User: The target is KHG/KDPG aldolase from Pentapetalae, possibly just one domain of it: MAITSLTLSSMCSCTWLQSSAPPPPPLPPPRLRICCYSSTQHSVHKTLTHIHSSGVIACLRANSAELALKAARAALRGGISVLEIVMSTPGVFEVLQQLVQEHPTTTLGVGTVLNVEDAKNAINAGAKFLMSPAMVKDIMVDAQCGEVLYIPGVMTPTEILSAYDSGAKIVKVYPVSALGGSRYISALKRPFHHISMVASQGITIDSVREYITQGASAVVLSDAIFDKEAISQNNFNEICRLAHFAALQGNEALEWKKRSTLN

The starting binder is a nanobody, numbered sequentially along its chain: EVQLVESGGGLVQAGESLRLSCAASGSLIDVIFMGWYRQPPGKQREGVAAIDSGGTTYYAESVKGRFAISKANAKNTVYLQMNSLRPEDTAVYYCKVTDLRGSYWGQGTQVTVSS

Computed backbone of the complex, before any changes:
């Protein structure tokens, strides 16, 4: 039975739900789980395509909103085009809103999203994708509407298959370096060549090509770009240089993979 | 201003070896990729072998075990040792180098392997 979601599309506009009198109990907000049908399918596909063509997702955690903005701007200036800001960053939604305004062609998202309320706030702030270190069931359900790309975290073949069967377009293999690094990606890709995988945790700029050639669709780089020493010294020129290196590595690795598999 | 010059191509018989070299004239800034591509007659250009800044090597499956890439960083030179050559290795071989400013291609060197 194909459920067309016509009823959900009407409720996705959320006008009906917002006109209600104030309810006494804090119910799950079904309004957060309803999406605009036609625009969300295009947006999810565009975001996924951008991740695949970049090969690199920069991951920023900062101790203040001001630092987050400066570091993010430096990374984007260096050539990063896909960036997630981790939920633990103070003022994360305000930072995201500002960056979306400044960089409308950049694919911006929020990481370490562990509940529906944070997912809703991230979407309202302009996030094009959400990442979690695990598969968060309530976010998976809301992502079925296709409004924003959700990237659940997985470790094992069973978790990968479960996420894929639940509608995930792409999964985050986390923490990949503890699981064997690029060799683990290669092993997972053998039975799951049709499932897009982002490798995350402990990845250096020098190892980006290795992960991509072993089957990762993209890698997550955090301290490799947002170097702790550079951050502590407010050395944003170094952040920009590292971001440039990372972006070039992603692009070159993807081109090599494309051309070397033509044989 | 960076120019890549390939050398070492030629005509050989199947089973023989050739060594290609590619030297960059001019200054490279933080090299991220050095590698070899080839274009067989009537086919698209394909990747053959690559070496990254950390020295890790990558090979197309068709040449793995027969070809070896290496580099001399002080000379901005990349080499391709081609052993056990086969007629299907016949192609124009191109050097590619990528640094922070962009990608550079050599003009190509012909390798012809006769049976």
């Amino acid at each position: 039975m194909a459920i067309t979601s016509l009823t959900l599309s009407s409720m996705c506009s959320c006008t009906w739900l917002q006109s209600s009198a104030p309810p006494p109990p804090p119910l799950p907000p079904p309004r957060l789980r309803i999406c605009c049908y036609s625009s969300t399918q295009h947006s999810v596909h565009k975001t996924l395509t951008h991740i695949h063509s970049s090969g690199v997702i920069a991951c920023l955690r900062a101790n203040s909103a001001e630092l987050a903005l400066k570091a993010a701007r430096a990374a984007l200036r260096g050539g990063i085009s896909v960036l997630e800001i981790v939920m633990s960053t103070p003022g994360v939604f305000e930072v995201l809103q500002q960056l979306v305004q400044e960089h409308p062609t950049t694919t911006l998202g929020v990481g370490t999203v562990l509940n529906v309320e944070d997912a809703k706030n991230a979407i309202n702030a302009g996030a094009k994708f959400l990442m979690s270190p695990a598969m968060v069931k309530d976010i998976m359900v809301d992502a079925q509407c296709g409004e924003v790309l959700y990237i659940p975290g997985v470790m094992t073949p069973t978790e990968i298959l479960s996420a894929y069967d639940s509608g995930a377009k792409i999964v985050k293999v986390y923490p990949v370096s503890a699981l064997g690094g690029s060799r683990y990606i290669s092993a997972l890709k053998r039975p799951f060549h049709h499932i897009s995988m982002v490798a995350s945790q402990g990845i250096t700029i020098d190892s980006v090509r290795e992960y991509i050639t072993q089957g990762a669709s993209a890698v997550v780089l955090s301290d490799a770009i947002f170097d702790k020493e550079a951050i502590s010294q407010n050395n944003f020129n170094e952040i920009c240089r590292l971001a440039h290196f990372a972006a070039l590595q992603g692009n070159e690795a993807l081109e090599w993979k494309k051309r070397s598999t033509l044989n | 201003e960076v120019q890549l010059v390939e050398s070492g191509g030629g005509l050989v018989q199947a089973g023989e070896s050739l060594r290609l070299s590619c030297a960059a004239s001019g200054s490279l800034i933080d090299v991220i990729f050095m590698g070899w591509y080839r274009q067989p007659p009537g086919k698209q250009r394909e990747g053959v072998a690559a070496i990254d800044s950390g020295g890790t090597t990558y090979y197309a499956e068709s040449v793995k075990g027969r070809f070896a890439i290496s580099k001399a960083n002080a000379k901005n030179t990349v080499y391709l040792q081609m052993n056990s050559l086969r007629p299907e290795d016949t192609a124009v071989y191109y050097c590619k180098v990528t640094d922070l400013r962009g990608s550079y291609w050599g003009q190509g060197t012909q390798v012809t392997v006769s049976s």

All structures and binding changes here are computed predictions rather than measurements.

Binder residue I32, in CDR1, packs against the target's F245, L248 and Q249. Does I32R improve the fit at the interface?

Advisor: No, predicted binding worsens sharply, and the mutant has no reliable pose on the target. F245 and L248 form a hydrophobic surface, which probably accommodates a long, charged arginine poorly. The starting design stays.

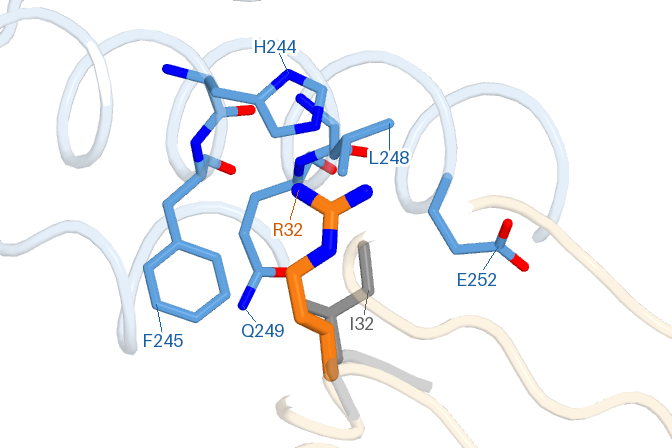
I32R is shown with the target's F245, L248 and Q249, with the old side chain in gray, the new one in orange and target residues in blue. Dashes in these pictures mark polar contacts in a single prediction; the text counts only contacts that most of the models share.

User: The binder's D52, in CDR2, only grazes the target's D206 and R209. Which way does D52E shift affinity?

Advisor: Downward, and the predicted drop is large. No dependable binding mode emerges, so D52 is kept. Such light contacts don't explain the size of the loss, though the longer glutamate might bring its negative charge too near the target's D206.

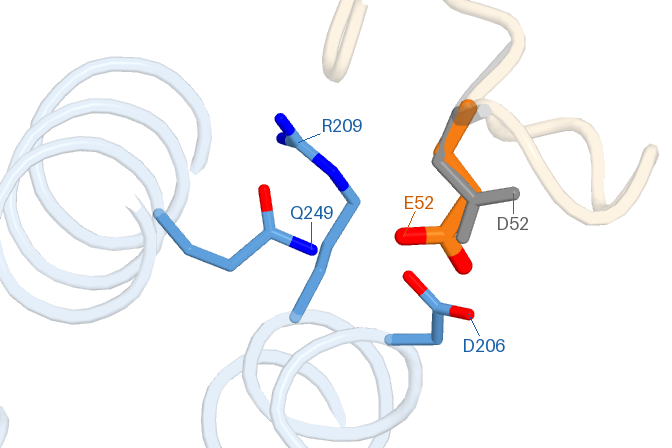
D52E is shown with the target's D206, R209 and Q249.

User: Y58, also in CDR2, rests against the target's R209, E210, T213 and W256. Imagine a mutant that differs only by Y58F. How does its affinity compare?

Advisor: Its predicted affinity is higher. F58 lies against the same target residues, so the contacts alone don't account for the gain. The ring may do the useful packing, while the tyrosine hydroxyl may cost something to shield from water. Y58F is carried forward as the best design so far.

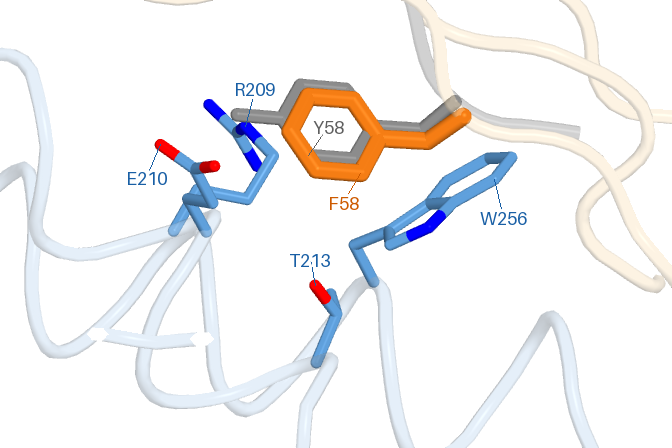
Y58F is shown with the target's R209, E210, T213 and W256.

User: The binder's A50, in CDR2, touches the target's W256. True or false: relative to the best design so far, A50M favors binding.

Advisor: False; it is predicted to disfavor binding strongly, and the mutant cannot be placed on the target with confidence. The binder's F33, Y37 and F58 also surround W256, so there is probably little room for more than alanine's methyl group. A50 stays.

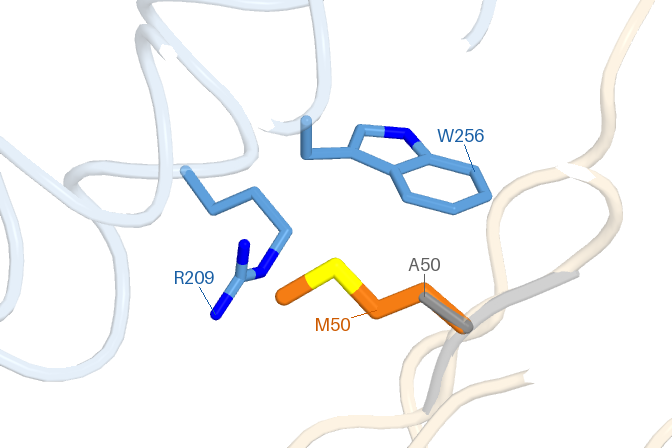
A50M is shown with the target's R209 and W256.

User: Back to the binder's I32, which lies against the target's F245, L248 and Q249. How does I32Y change binding?

Advisor: It erodes predicted binding severely, leaving the pose uncertain. An aromatic ring can suit a hydrophobic surface, but tyrosine, like arginine, reaches much farther than isoleucine. That suggests this site limits size as well as polarity. The mutation is dropped.

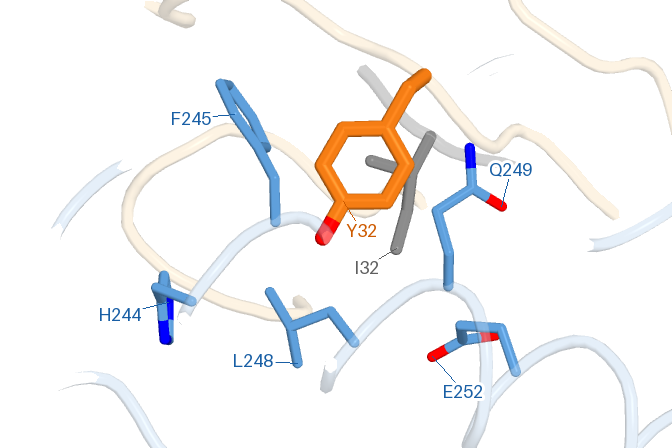
I32Y is shown with the target's F245, L248, Q249 and E252.

User: The binder's F33, in CDR1, packs against the target's R209, E252 and W256. Does F33L make the two surfaces more complementary?

Advisor: No, computed binding is much worse, with no convincing arrangement of the complex. Leucine is still hydrophobic, but it lacks the broad, flat face that a phenyl ring can offer to tryptophan and arginine side chains. Shape probably matters here, and F33 is retained.

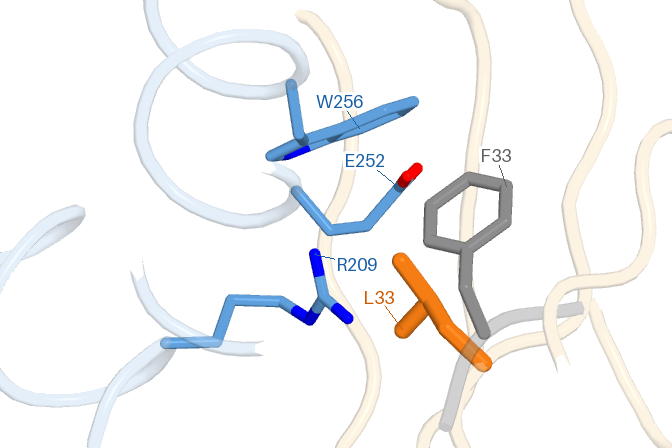
F33L is shown with the target's R209, E252 and W256.

User: The binder still has I32 against the target's F245, L248 and Q249. Predict the direction in which I32V moves affinity.

Advisor: Upward; affinity is expected to rise. V32 keeps those contacts, adds packing against the target's E252 and makes a backbone hydrogen bond to its R209. The binder's L100, in CDR3, also gains contact with the target's R241. Valine is branched and hydrophobic like isoleucine but one carbon smaller, which may let the binder settle closer. The best design so far now carries I32V/Y58F.

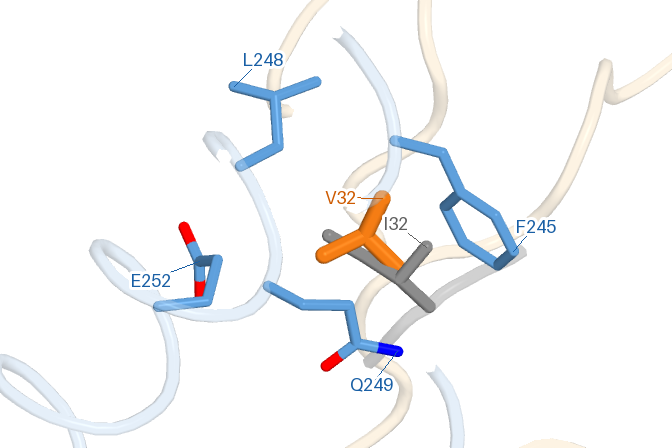
I32V is shown with the target's F245, L248, Q249 and E252.

User: The binder's D30, in CDR1, forms a salt bridge with the target's R241. How does a version with D30L compare with the best design so far?

Advisor: Its modelled affinity is far lower. L30 packs against the target's F245, but the salt bridge is gone. The new hydrophobic contact apparently cannot make up for losing the negative charge opposite R241, so D30 stays.

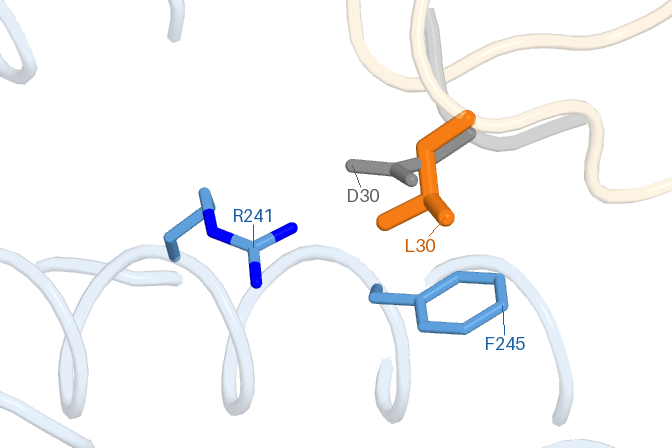
D30L is shown with the target's R241 and F245.

User: The ring of the binder's F33 sits against the target's R209, E252 and W256. True or false: F33D favors binding.

Advisor: False; the prediction is much weaker binding, without a trustworthy pose. Aspartate could in principle pair with R209, but it would also put a negative charge near E252 and remove the ring that covers W256. As with leucine, the missing aromatic surface is a likely cause. The mutation is not kept.

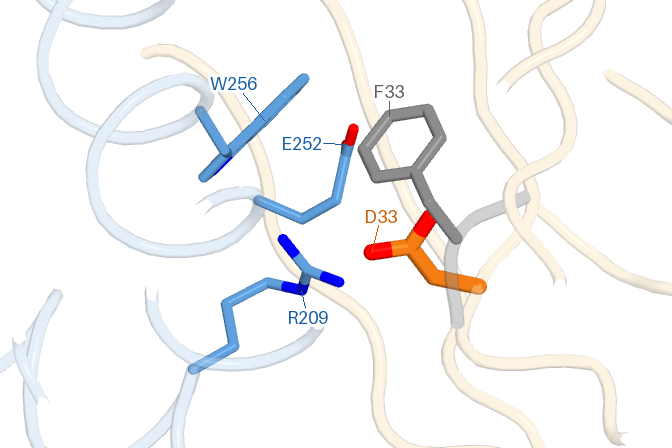
F33D is shown with the target's R209, E252 and W256.

User: The binder's V32 contacts the target's F245, L248, Q249 and E252, and its backbone hydrogen-bonds to R209. Briefly, what does V32S do to binding?

Advisor: It greatly weakens predicted binding, and no clear binding mode remains. Serine has the same backbone groups, but its small polar side chain offers little to F245 and L248. Shrinking this residue seems to help only while enough hydrophobic surface remains. V32 stays.

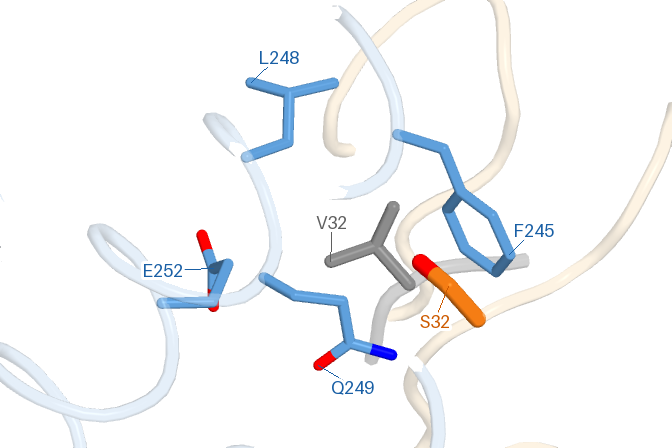
V32S is shown with the target's F245, L248, Q249 and E252.

User: Next door in the binder, V31 just brushes the target's F245. Does V31W improve complementarity?

Advisor: No, modelled binding worsens considerably. W31 makes no consistent contact with the target. The binder's T98 picks up packing against the target's L248, but V32 loses its contact with the target's E252. The bulky ring may disturb how CDR1 sits while adding no contact of its own, so V31 is kept.

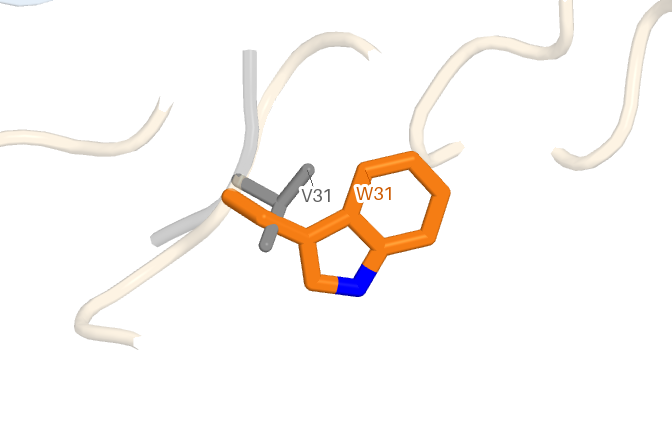
V31W is shown on the binder, with no target residue close enough to be drawn.

User: The binder's F58 lies against the target's R209, E210, T213 and W256. In which direction does F58P push affinity?

Advisor: Downward; the computed affinity falls steeply, and the binder's placement becomes unreliable. Proline removes the aromatic ring that tyrosine and phenylalanine share. It also restricts the backbone and lacks an amide hydrogen, which could distort this stretch of the nanobody. F58 remains.

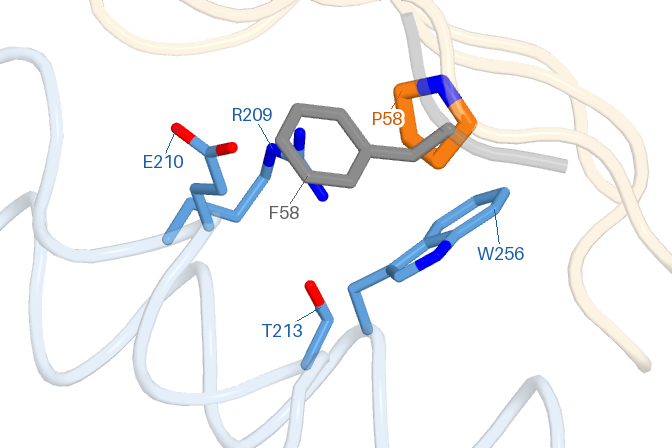
F58P is shown with the target's R209, E210, T213 and W256.

User: Consider the binder's F33 again, packed against the target's R209, E252 and W256. If F33Y is the only difference from the best design so far, how does affinity compare?

Advisor: It is predicted to be much lower, with no well-defined pose. Tyrosine keeps the ring, so being aromatic is not enough. The added hydroxyl may crowd the site or be buried without a hydrogen-bonding partner. Together with leucine and aspartate, this points to a close fit around phenylalanine, which stays.

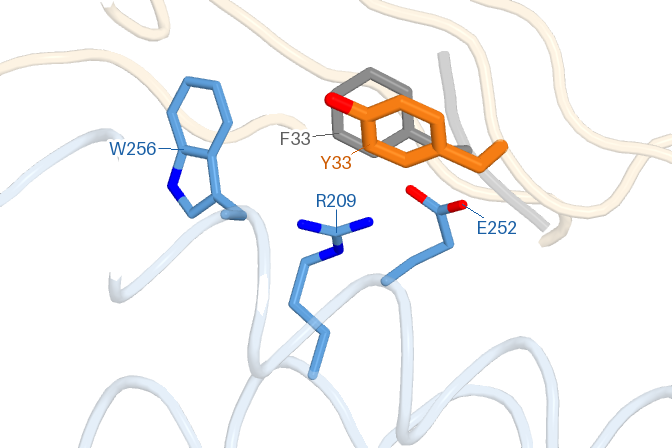
F33Y is shown with the target's R209, E252 and W256.

User: The methyl group of the binder's A50 meets the target's W256. True or false: A50L favors binding.

Advisor: False; it is expected to disfavor binding heavily, and no credible pose results. Branched leucine fares poorly just as flexible methionine does, although both are hydrophobic. The likely problem is bulk that keeps W256 from nestling against the binder. A50 is kept.

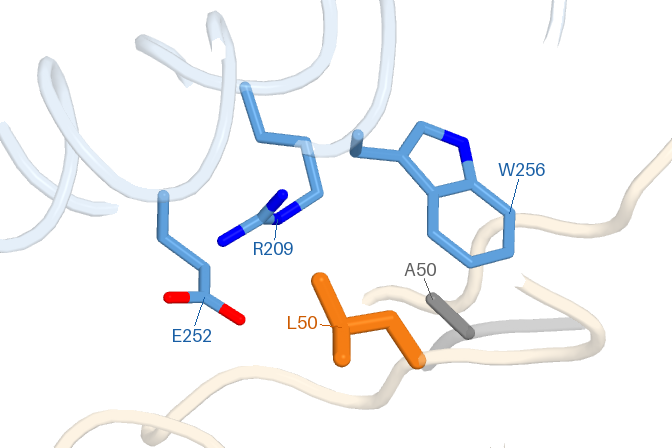
A50L is shown with the target's R209, E252 and W256.

User: Which design is best overall?

Advisor: The I32V/Y58F mutant, which is predicted to bind far better than the starting design and has a confidently modelled interface. Its sequence is: EVQLVESGGGLVQAGESLRLSCAASGSLIDVVFMGWYRQPPGKQREGVAAIDSGGTTFYAESVKGRFAISKANAKNTVYLQMNSLRPEDTAVYYCKVTDLRGSYWGQGTQVTVSS

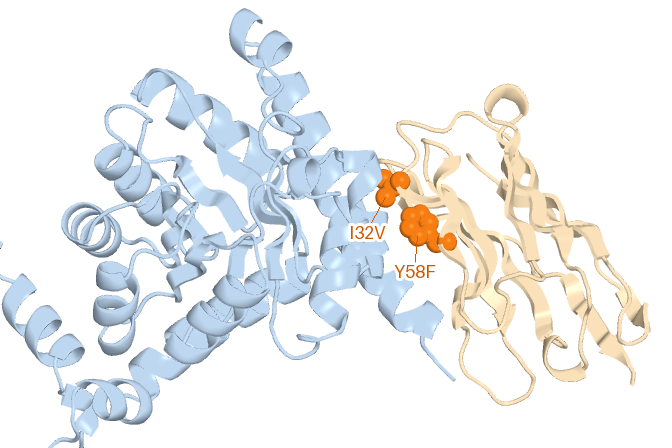
The whole final complex is shown with the target in pale blue, the binder in pale orange and the side chains changed by I32V/Y58F as orange spheres.

User: What does this target want from a binder?

Advisor: The predictions favor a close fit to a mostly helical surface with hydrophobic patches. Against the target's F245 and L248, binder position 32 needs a compact hydrophobic side chain, with valine preferred to isoleucine. Around the target's W256, the favored binder residues are phenylalanine at 33 and 58, both also touching the target's R209, and a small alanine at 50.

Charged partners appear to support this packing. In the final model, the binder's D30 forms a salt bridge with the target's R241, and its D52 forms one with R209. In CDR3, K96 pairs with the target's E252, T98 hydrogen-bonds to that same glutamate, and L100 packs against the target's R241, H244 and F245, with a backbone hydrogen bond to H244. In the framework, Y37 lies against the target's W256 and R259, while R45 and G47 make backbone hydrogen bonds with R259. These CDR3 and framework positions are not varied, so their preferences are untested.

On the binder, the predictions argue against added bulk at 31, 32 and 50, serine at 32, proline at 58 and leucine in place of the acid at 30. They also disfavor seemingly mild swaps such as D52E, F33L and F33Y. What they favor is a small trim that preserves hydrophobic packing, with the charge pairs left in place.